# A nanobody against a HIT domain-containing protein from the Patescibacteria group

## Sequences and site

Target, HIT domain-containing protein (the sequence may be a single domain of it): MENCIFCKIVKKEIPCVKVYEDENFLAFLDIEPVMDGHLLIIPKEHVVWMQDAEDETISEIFKLSKKLMHAQKISLGCDYVVISVVGKDVPHFHVHLIPRLLNDKFSNWPTKKYQGEEANKIAEKISSAL

Starting nanobody (VHH), the first template: QVQLQESGGGLVQAGGSLRLSCAASGSVFSIFVMGWYRQAPGKEREFVAGIFEYGVITYADSVKGRFTISRDNDTVYLQMNSLKPEDTAVYYCAAHLVRREGGWRIETYWGQGTQVTVSS

Computed backbone of the complex, before any changes:
């Protein structure tokens, strides 16, 4: 919280390029975008991970994402918008909205292949922890 | 350990111009965003203009079209045109540093302020 850059942005202590704000949420441009119009949506309340957020917050941020994706498509002319939740760099729950073109040169995630029984064993480990 | 040195304040008549500058020294980490804030008597400090490391600029609505921020390395400038009595305030330079090791950590440094007085 004290050292969280997104909390400081909410408090207006650090500037942002704001796109949307309401009582509970703020959306602003990622300053190091993947593509033009790359947005970040955050709850104003400090929560580190998505799984730590209240169910209502999770529901509302995704409804807001839908609204913002529509605005991105209309205003930027992108073909679709990628939604991603990544928490490594800033420990404040944030949703990425990344505009994309069907033919853009941005590569997909690096991938690997499973070998032997790796896939089955991993699936079982995940299912067993539910 | 970051020191900010402001200059360029003063007295000017309404409609006039001033240029503020702020040099940062002693920084060990890249300065993520530098900016100007102002505080009029009896009011809270408010954001005026900011410029990010990569050159993205943002302004408060009250100064858009009149003020221009620019940056040269660790020195930031604020060109203030068409000044109004309402712009009278102490102007503070701020530098927001980000440590990216093990997650983003923010640290803010402030200058001592420079007085800008706009007479009618």
């Amino acid at each position: 919280m004290e050292n969280c850059i997104f909390c400081k942005i909410v408090k207006k202590e650090i500037p942002c390029v704001k796109v949307y704000e309401d009582e509970n949420f703020l959306a602003f441009l990622d300053i190091e975008p993947v593509m033009d119009g790359h947005l970040l949506i955050i709850p104003k309340e400090h929560v580190v991970w998505m799984q730590d957020a209240e169910d209502e917050t999770i529901s509302e941020i995704f409804k807001l994402s839908k609204k913002l994706m529509h605005a991105q498509k209309i205003s930027l002319g992108c073909d679709y918008v990628v939604i991603s939740v990544v928490g490594k760099d800033v420990p404040h729950f944030h949703v990425h909205l990344i505009p994309r073109l069907l033919n853009d040169k941005f590569s997909n995630w690096p991938t690997k292949k499973y070998q032997g029984e790796e896939a089955n064993k991993i699936a079982e480990k995940i299912s067993s922890a539910l | 350990q970051v020191q900010l040195q402001e200059s360029g304040g003063g007295l000017v008549q309404a409609g006039g111009s001033l240029r503020l500058s702020c040099a940062a020294s002693g920084s060990v980490f890249s300065i993520f965003v530098m900016g100007w804030y102002r505080q009029a008597p009896g009011k809270e400090r408010e954001f005026v203009a900011g410029i990010f490391e990569y050159g993205v600029i943002t302004y408060a609505d009250s100064v858009k079209g009149r003020f221009t921020i620019s940056r040269d390395n660790d020195t930031v400038y604020l060109q203030m045109n068409s000044l109004k009595p309402e712009d009278t305030a102490v102007y503070y330079c701020a530098a927001h540093l980000v440590r990216r090791e093990g997650g983003w950590r923010i640290e803010t440094y402030w200058g001592q302020g420079t007085q800008v007085t706009v007479s009618s």

HIT proteins take their name from the histidine triad, a conserved sequence motif. Residue numbers here run sequentially along each chain, so the nanobody numbers are not those of a standard antibody scheme.

The structures and the verdicts on binding were both computed, the verdicts from scores of the predicted interfaces; nothing was measured, and whether any of these designs really binds is unknown.

The modelled site on the target combined two helix residues, Ile5 and Lys8, with several loop segments: Asn3, the stretch from Lys12 to Val17, Ile31 and Glu32, and Asp89 to Pro91. It offered nonpolar surface (Ile5, Ile14, Pro15, Ile31), an acidic side chain at Glu32, and exposed backbone.

In the starting model, all three CDRs of the nanobody took part. Phe32 in CDR1 lay against target Ile5 and Ile31, and Val33 against Pro15. In CDR2, Phe52 covered Pro15 and Ile31, Tyr54 met Glu32, Val56 touched Ile31 and Thr58 touched Pro15. In CDR3, His96 contacted Ile14, Arg100 formed a salt bridge with Glu32, Trp104 reached Ile5, Asp89 and Val90, and Ile106 sat among Ile5, Lys8 and Ile14. Two framework residues helped: Phe47 against Pro15, and Tyr37 through a side-chain hydrogen bond to the backbone of Glu13.

Each variant below was built on the current template. A change was carried forward only if it was predicted to improve on that template; otherwise the template stayed as it was.

## Phe32 in CDR1 and Thr58 in CDR2

The first variant was Phe32→Pro, in CDR1. Its predicted effect was strongly negative. The template's phenylalanine lay against target Ile5 and Ile31, whereas the proline variant had no reliably modelled interface to compare. The likely problem was the loss of a large aromatic side chain from a nonpolar patch.

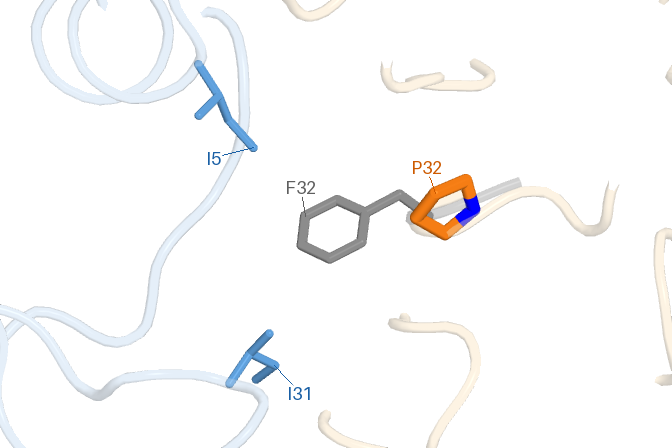
Close-up of Phe32→Pro laid onto the earlier design's pose, with the old side chain in gray, the new one in orange and target residues Ile5 and Ile31 in blue. Each close-up shows one of several predicted models, with close polar atoms joined by dashes; the text goes by what most predictions agree on, which may be fewer bonds.

Thr58→Arg came next, near the end of CDR2. It was a poorer predicted binder than the template. Thr58 had made a small contact with target Pro15; with arginine, the model was too uncertain to show what replaced it. A long, charged side chain may simply have been too big for this spot.

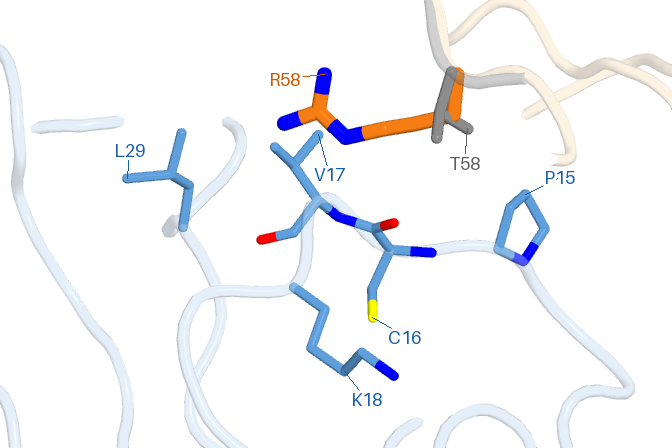
Close-up of Thr58→Arg laid onto the earlier design's pose, with target residues Pro15, Cys16, Val17, Lys18 and Leu29.

Phe32→Thr returned to CDR1, and the predicted effect was again strongly negative. Threonine is smaller and more polar than phenylalanine, so it probably could not cover Ile5 and Ile31 as the ring did. No trustworthy contacts were modelled for it.

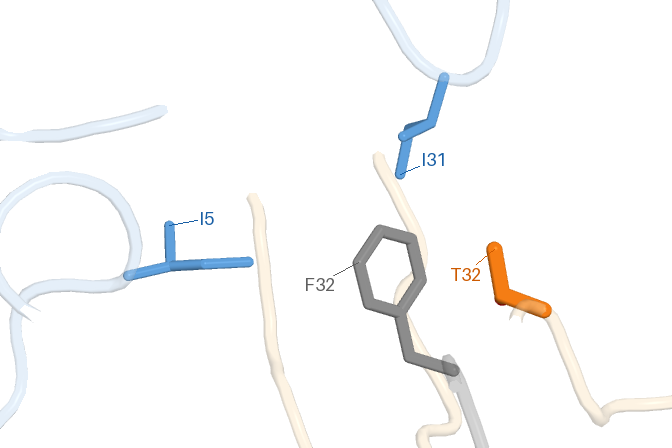
Close-up of Phe32→Thr, with target residues Ile5 and Ile31.

Phe32→Ile kept the position nonpolar but removed the ring. This variant, too, was a much poorer predicted binder. Its pose was uncertain, but the result suggests that greasiness alone was not enough at position 32 and that the aromatic ring mattered.

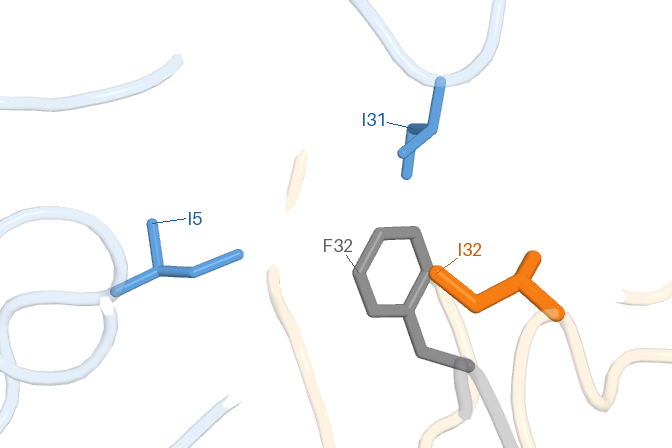
Close-up of Phe32→Ile, with target residues Ile5 and Ile31.

## Val98, Phe52 and Arg100

Val98→Asp placed an acid in CDR3. The predicted effect was strongly negative. Val98 made only a marginal contact with target Ile5, so little direct contact was at stake, and the aspartate model was not dependable enough to show a new one. A plausible reason is that a charged group was a poor substitute for a nonpolar one here.

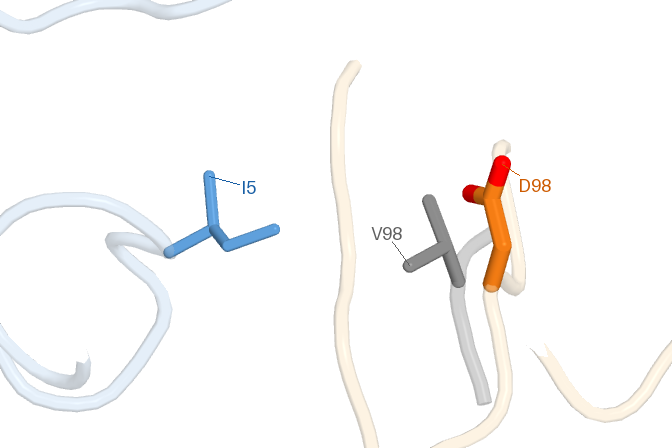
Close-up of Val98→Asp, with target residue Ile5.

In CDR2, Phe52→Leu was a far poorer predicted binder than the template. Phe52 had covered target Pro15 and Ile31. Leucine is also nonpolar, but it lacks the flat aromatic ring, which may be what this pair of residues called for. The variant's own contacts could not be read with confidence.

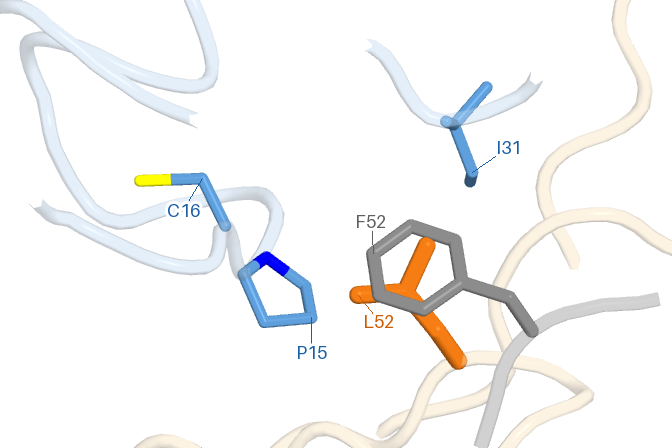
Close-up of Phe52→Leu, with target residues Pro15, Cys16 and Ile31.

Arg100→Leu removed a positive charge from CDR3, and its predicted effect was strongly negative. The template's arginine formed a salt bridge with target Glu32. Leucine cannot do so, which probably left the acid without its partner, although the variant's interface was not modelled securely.

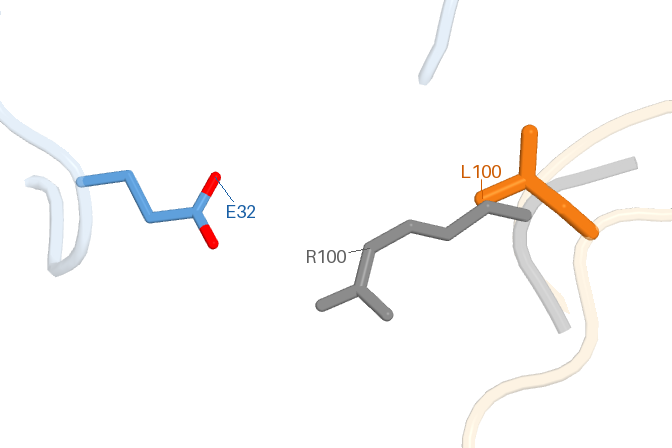
Close-up of Arg100→Leu, with target residue Glu32.

## His96, Phe52, Ile106 and Trp104

His96→Phe exchanged one aromatic side chain for another in CDR3. It was a poorer predicted binder. Both histidine and phenylalanine lay against target Ile14, so the listed contacts do not explain the drop.

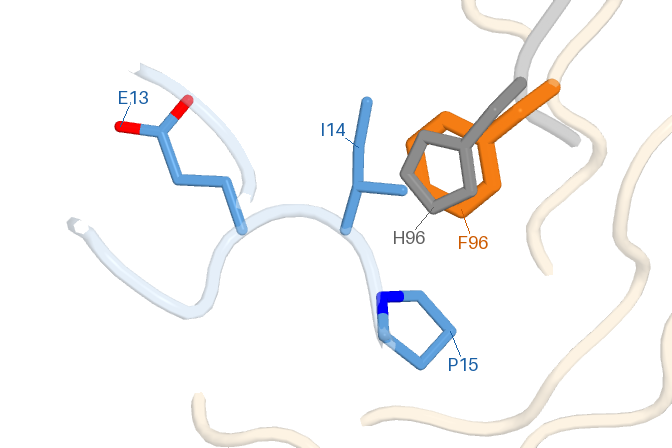
Close-up of His96→Phe, with target residues Glu13, Ile14 and Pro15.

Phe52→Asn put a small polar side chain where the phenylalanine had covered Pro15 and Ile31. The predicted effect was strongly negative. Asparagine offers much less nonpolar surface and no ring, a likely mismatch for these two target residues. No firm set of replacement contacts emerged.

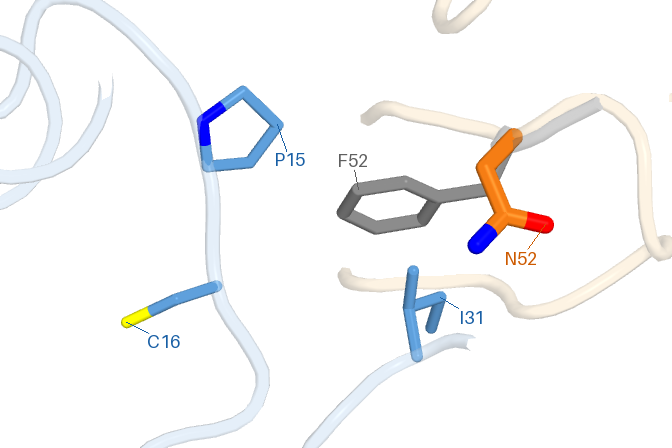
Close-up of Phe52→Asn laid onto the earlier design's pose, with target residues Pro15, Cys16 and Ile31.

Ile106→Arg, late in CDR3, was a far poorer predicted binder. Ile106 had nestled among target Ile5, Lys8 and Ile14. Arginine brought a positive charge to a largely nonpolar pocket that also contained a lysine, which probably counted against it. The resulting pose was too doubtful to interpret.

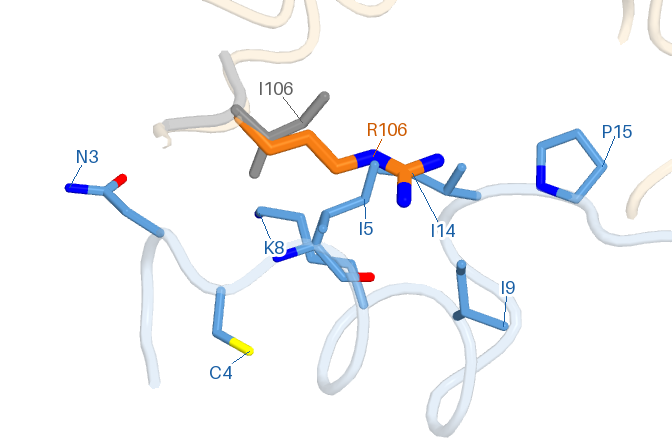
Close-up of Ile106→Arg laid onto the earlier design's pose, with target residues Asn3, Cys4, Ile5, Lys8, Ile9, Ile14 and Pro15.

Phe52→Arg was the third change tested at this CDR2 position. The predicted effect was negative, though less severe than with leucine or asparagine. Arginine also lacked the aromatic ring that had covered Pro15 and Ile31. Why it fared less badly cannot be told, because its contacts were not confidently modelled.

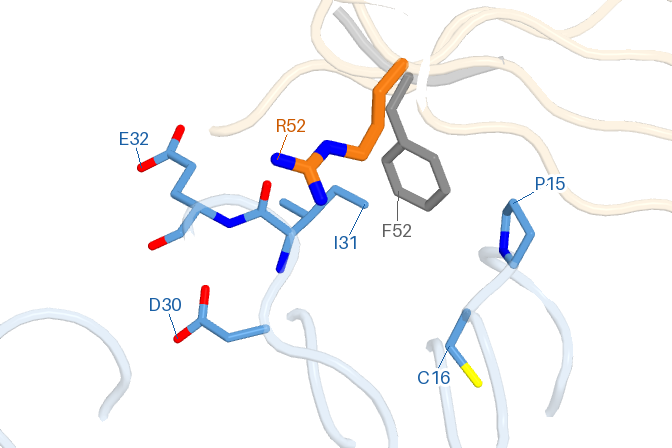
Close-up of Phe52→Arg laid onto the earlier design's pose, with target residues Pro15, Cys16, Asp30, Ile31 and Glu32.

Trp104→Val cut down the largest side chain in CDR3. It was a poorer predicted binder. The backbone hydrogen bond with target Asp89 survived, as did contact with Asp89 and Val90, but contact with Ile5 disappeared. Valine was probably too small to span the whole patch.

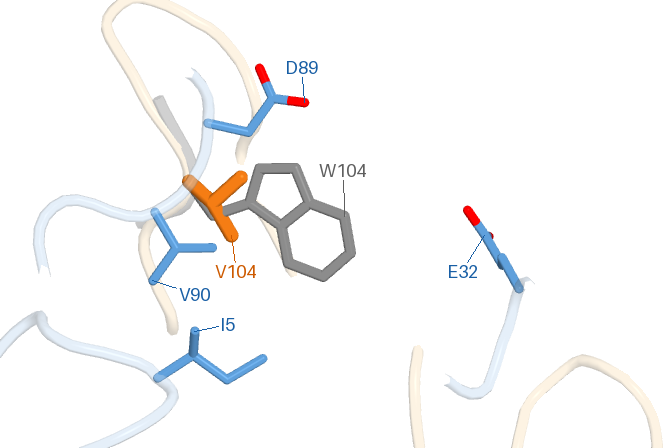
Close-up of Trp104→Val, with target residues Ile5, Glu32, Asp89 and Val90.

## Thr58 and Tyr54 in CDR2

Thr58→Gly took away the side chain at position 58, and the predicted effect was negative. Thr58 had touched target Pro15; glycine has no side chain with which to do this. Together with the arginine result, this hints that a modest size suited the position, though neither variant gave a dependable pose.

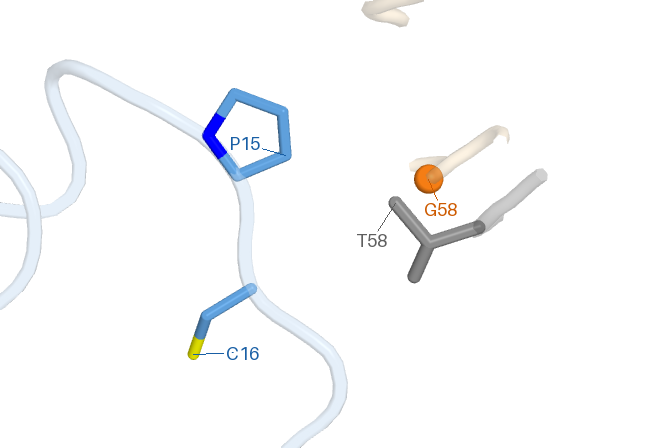
Close-up of Thr58→Gly, with target residues Pro15 and Cys16.

Tyr54→Asn replaced a large aromatic residue with a small polar one. The predicted effect was positive, and Asn54 was carried forward into the template. Tyr54 had hydrogen-bonded to target Glu32 and lain against it. Asn54 gave up both contacts, and its side chain instead hydrogen-bonded to the backbone of Ile31. Elsewhere, the unchanged Thr58 gained a side-chain hydrogen bond to the backbone of Cys16. These new polar contacts with the target backbone may account for the gain.

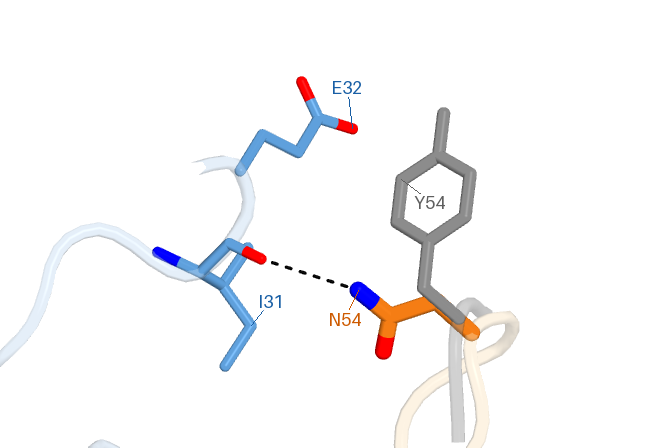
Close-up of Tyr54→Asn, with target residues Ile31 and Glu32.

## Arg100, Ile106, Glu53 and Val98

Arg100→Ile, tested on the template with Asn54, was a poorer predicted binder. The salt bridge with target Glu32 was gone, and isoleucine made no lasting contact in its place. As with leucine, the missing positive charge is the likeliest reason.

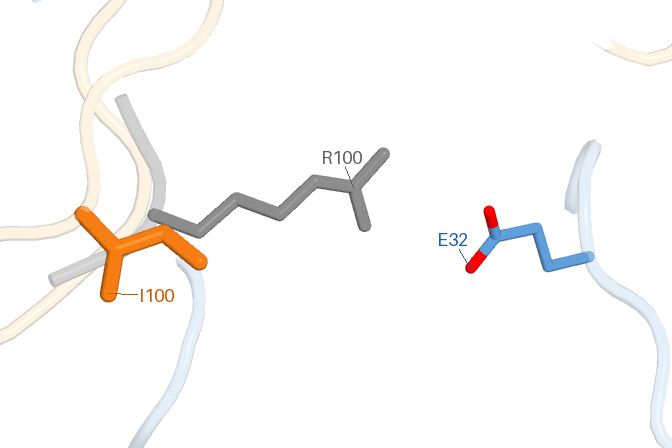
Close-up of Arg100→Ile, with target residue Glu32.

Ile106→Val was a slight trim of a nonpolar side chain. It was a better predicted binder, and Val106 joined Asn54 in the template. Valine kept the contacts with target Ile5, Lys8 and Ile14, and its backbone gained a hydrogen bond with the backbone of Asn3. In exchange, Trp104 lost its backbone hydrogen bond with Asp89. The slightly smaller side chain may have let this stretch settle closer to Asn3.

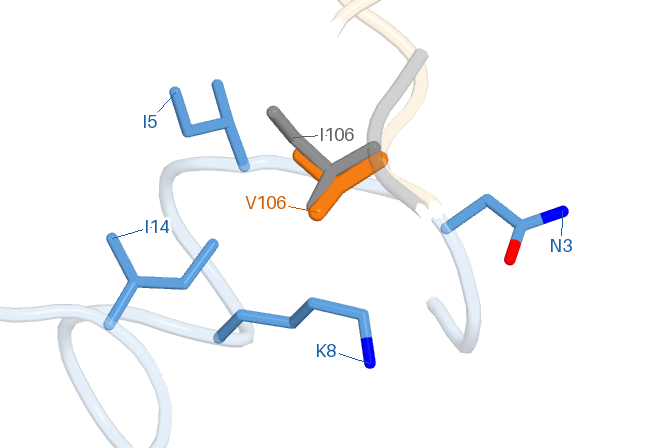
Close-up of Ile106→Val, with target residues Asn3, Ile5, Lys8 and Ile14.

Glu53→Tyr replaced an acid with an aromatic residue in CDR2. The predicted effect was positive, and Tyr53 was carried forward. In the template, the binder's Glu53 had sat close to the target's Glu32, two negative charges side by side. Tyr53 instead hydrogen-bonded to Glu32 and lay against it. Removing the probable repulsion while adding contact is a reasonable explanation.

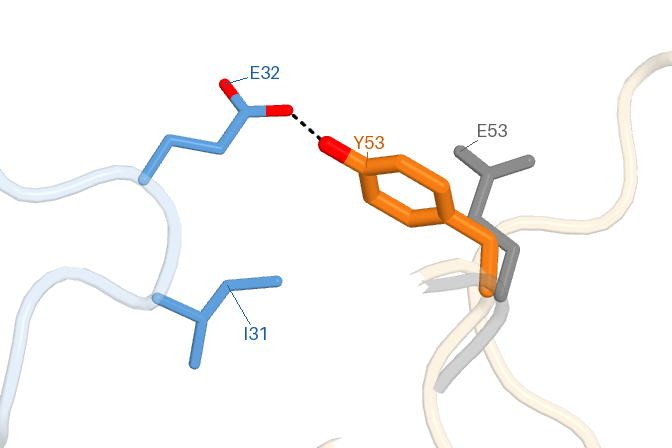
Close-up of Glu53→Tyr, with target residues Ile31 and Glu32.

Val98→Ala, tested on the template with Asn54, Val106 and Tyr53, had a strongly negative predicted effect. Ala98 made no stable contact with the target, but Val98 had made very little either. The larger differences lay elsewhere: Tyr37 no longer lay against Glu13, Trp104 lost Ile5, and Val106 lost its backbone hydrogen bond with Asn3. Valine's extra bulk may have helped to hold the neighbouring loop in place.

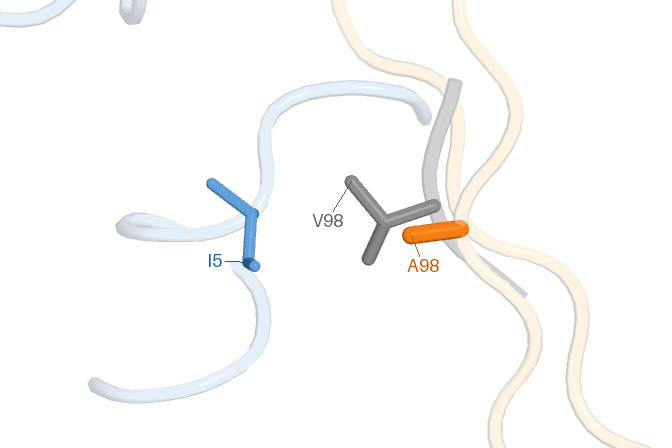
Close-up of Val98→Ala, with target residue Ile5.

## The best predicted design

The best predicted design was therefore the template carrying Tyr54→Asn + Ile106→Val + Glu53→Tyr. It was a far better predicted binder than the starting nanobody, and its interface was modelled with confidence.

Final nanobody: QVQLQESGGGLVQAGGSLRLSCAASGSVFSIFVMGWYRQAPGKEREFVAGIFYNGVITYADSVKGRFTISRDNDTVYLQMNSLKPEDTAVYYCAAHLVRREGGWRVETYWGQGTQVTVSS

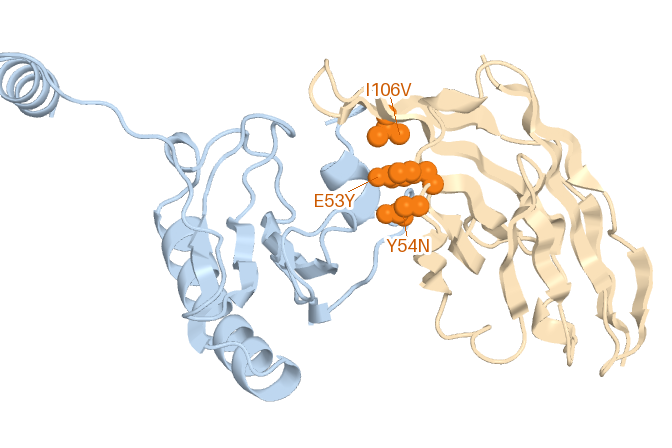
The whole final complex, with the target in pale blue, the binder in pale orange and the side chains that differ from the start shown as orange spheres.

## What this target wants from a binder

The predictions favored aromatic side chains over the nonpolar parts of the site. Phe32, facing target Ile5 and Ile31, did not tolerate proline, threonine or isoleucine, and Phe52, facing Pro15 and Ile31, did not tolerate leucine, asparagine or arginine. Trp104 was better kept than cut to valine.

Target Glu32 favored a positive charge and a hydrogen-bonding partner. Arg100 supplied the charge, and both nonpolar replacements were predicted to be poorer. Tyr53 supplied the hydrogen bond, and an acid facing Glu32 is best avoided.

Position 106 favored a compact nonpolar side chain: valine over isoleucine, with arginine much poorer. Position 98 also favored valine, with both aspartate and alanine much poorer, even though it hardly touched the target. Residues behind the contact surface can evidently matter in these models.

In CDR2, a small polar asparagine at position 54 was preferred to tyrosine, alongside side-chain hydrogen bonds to the target backbone at Ile31 and Cys16. Thr58 was better kept than enlarged to arginine or stripped to glycine. At position 96, histidine was preferred to phenylalanine for reasons the contacts left open.

For a new binder to this site, the predictions favor broad aromatic cover over the isoleucines and Pro15, a positive charge at Glu32, and compact nonpolar or small polar residues where the loops come close.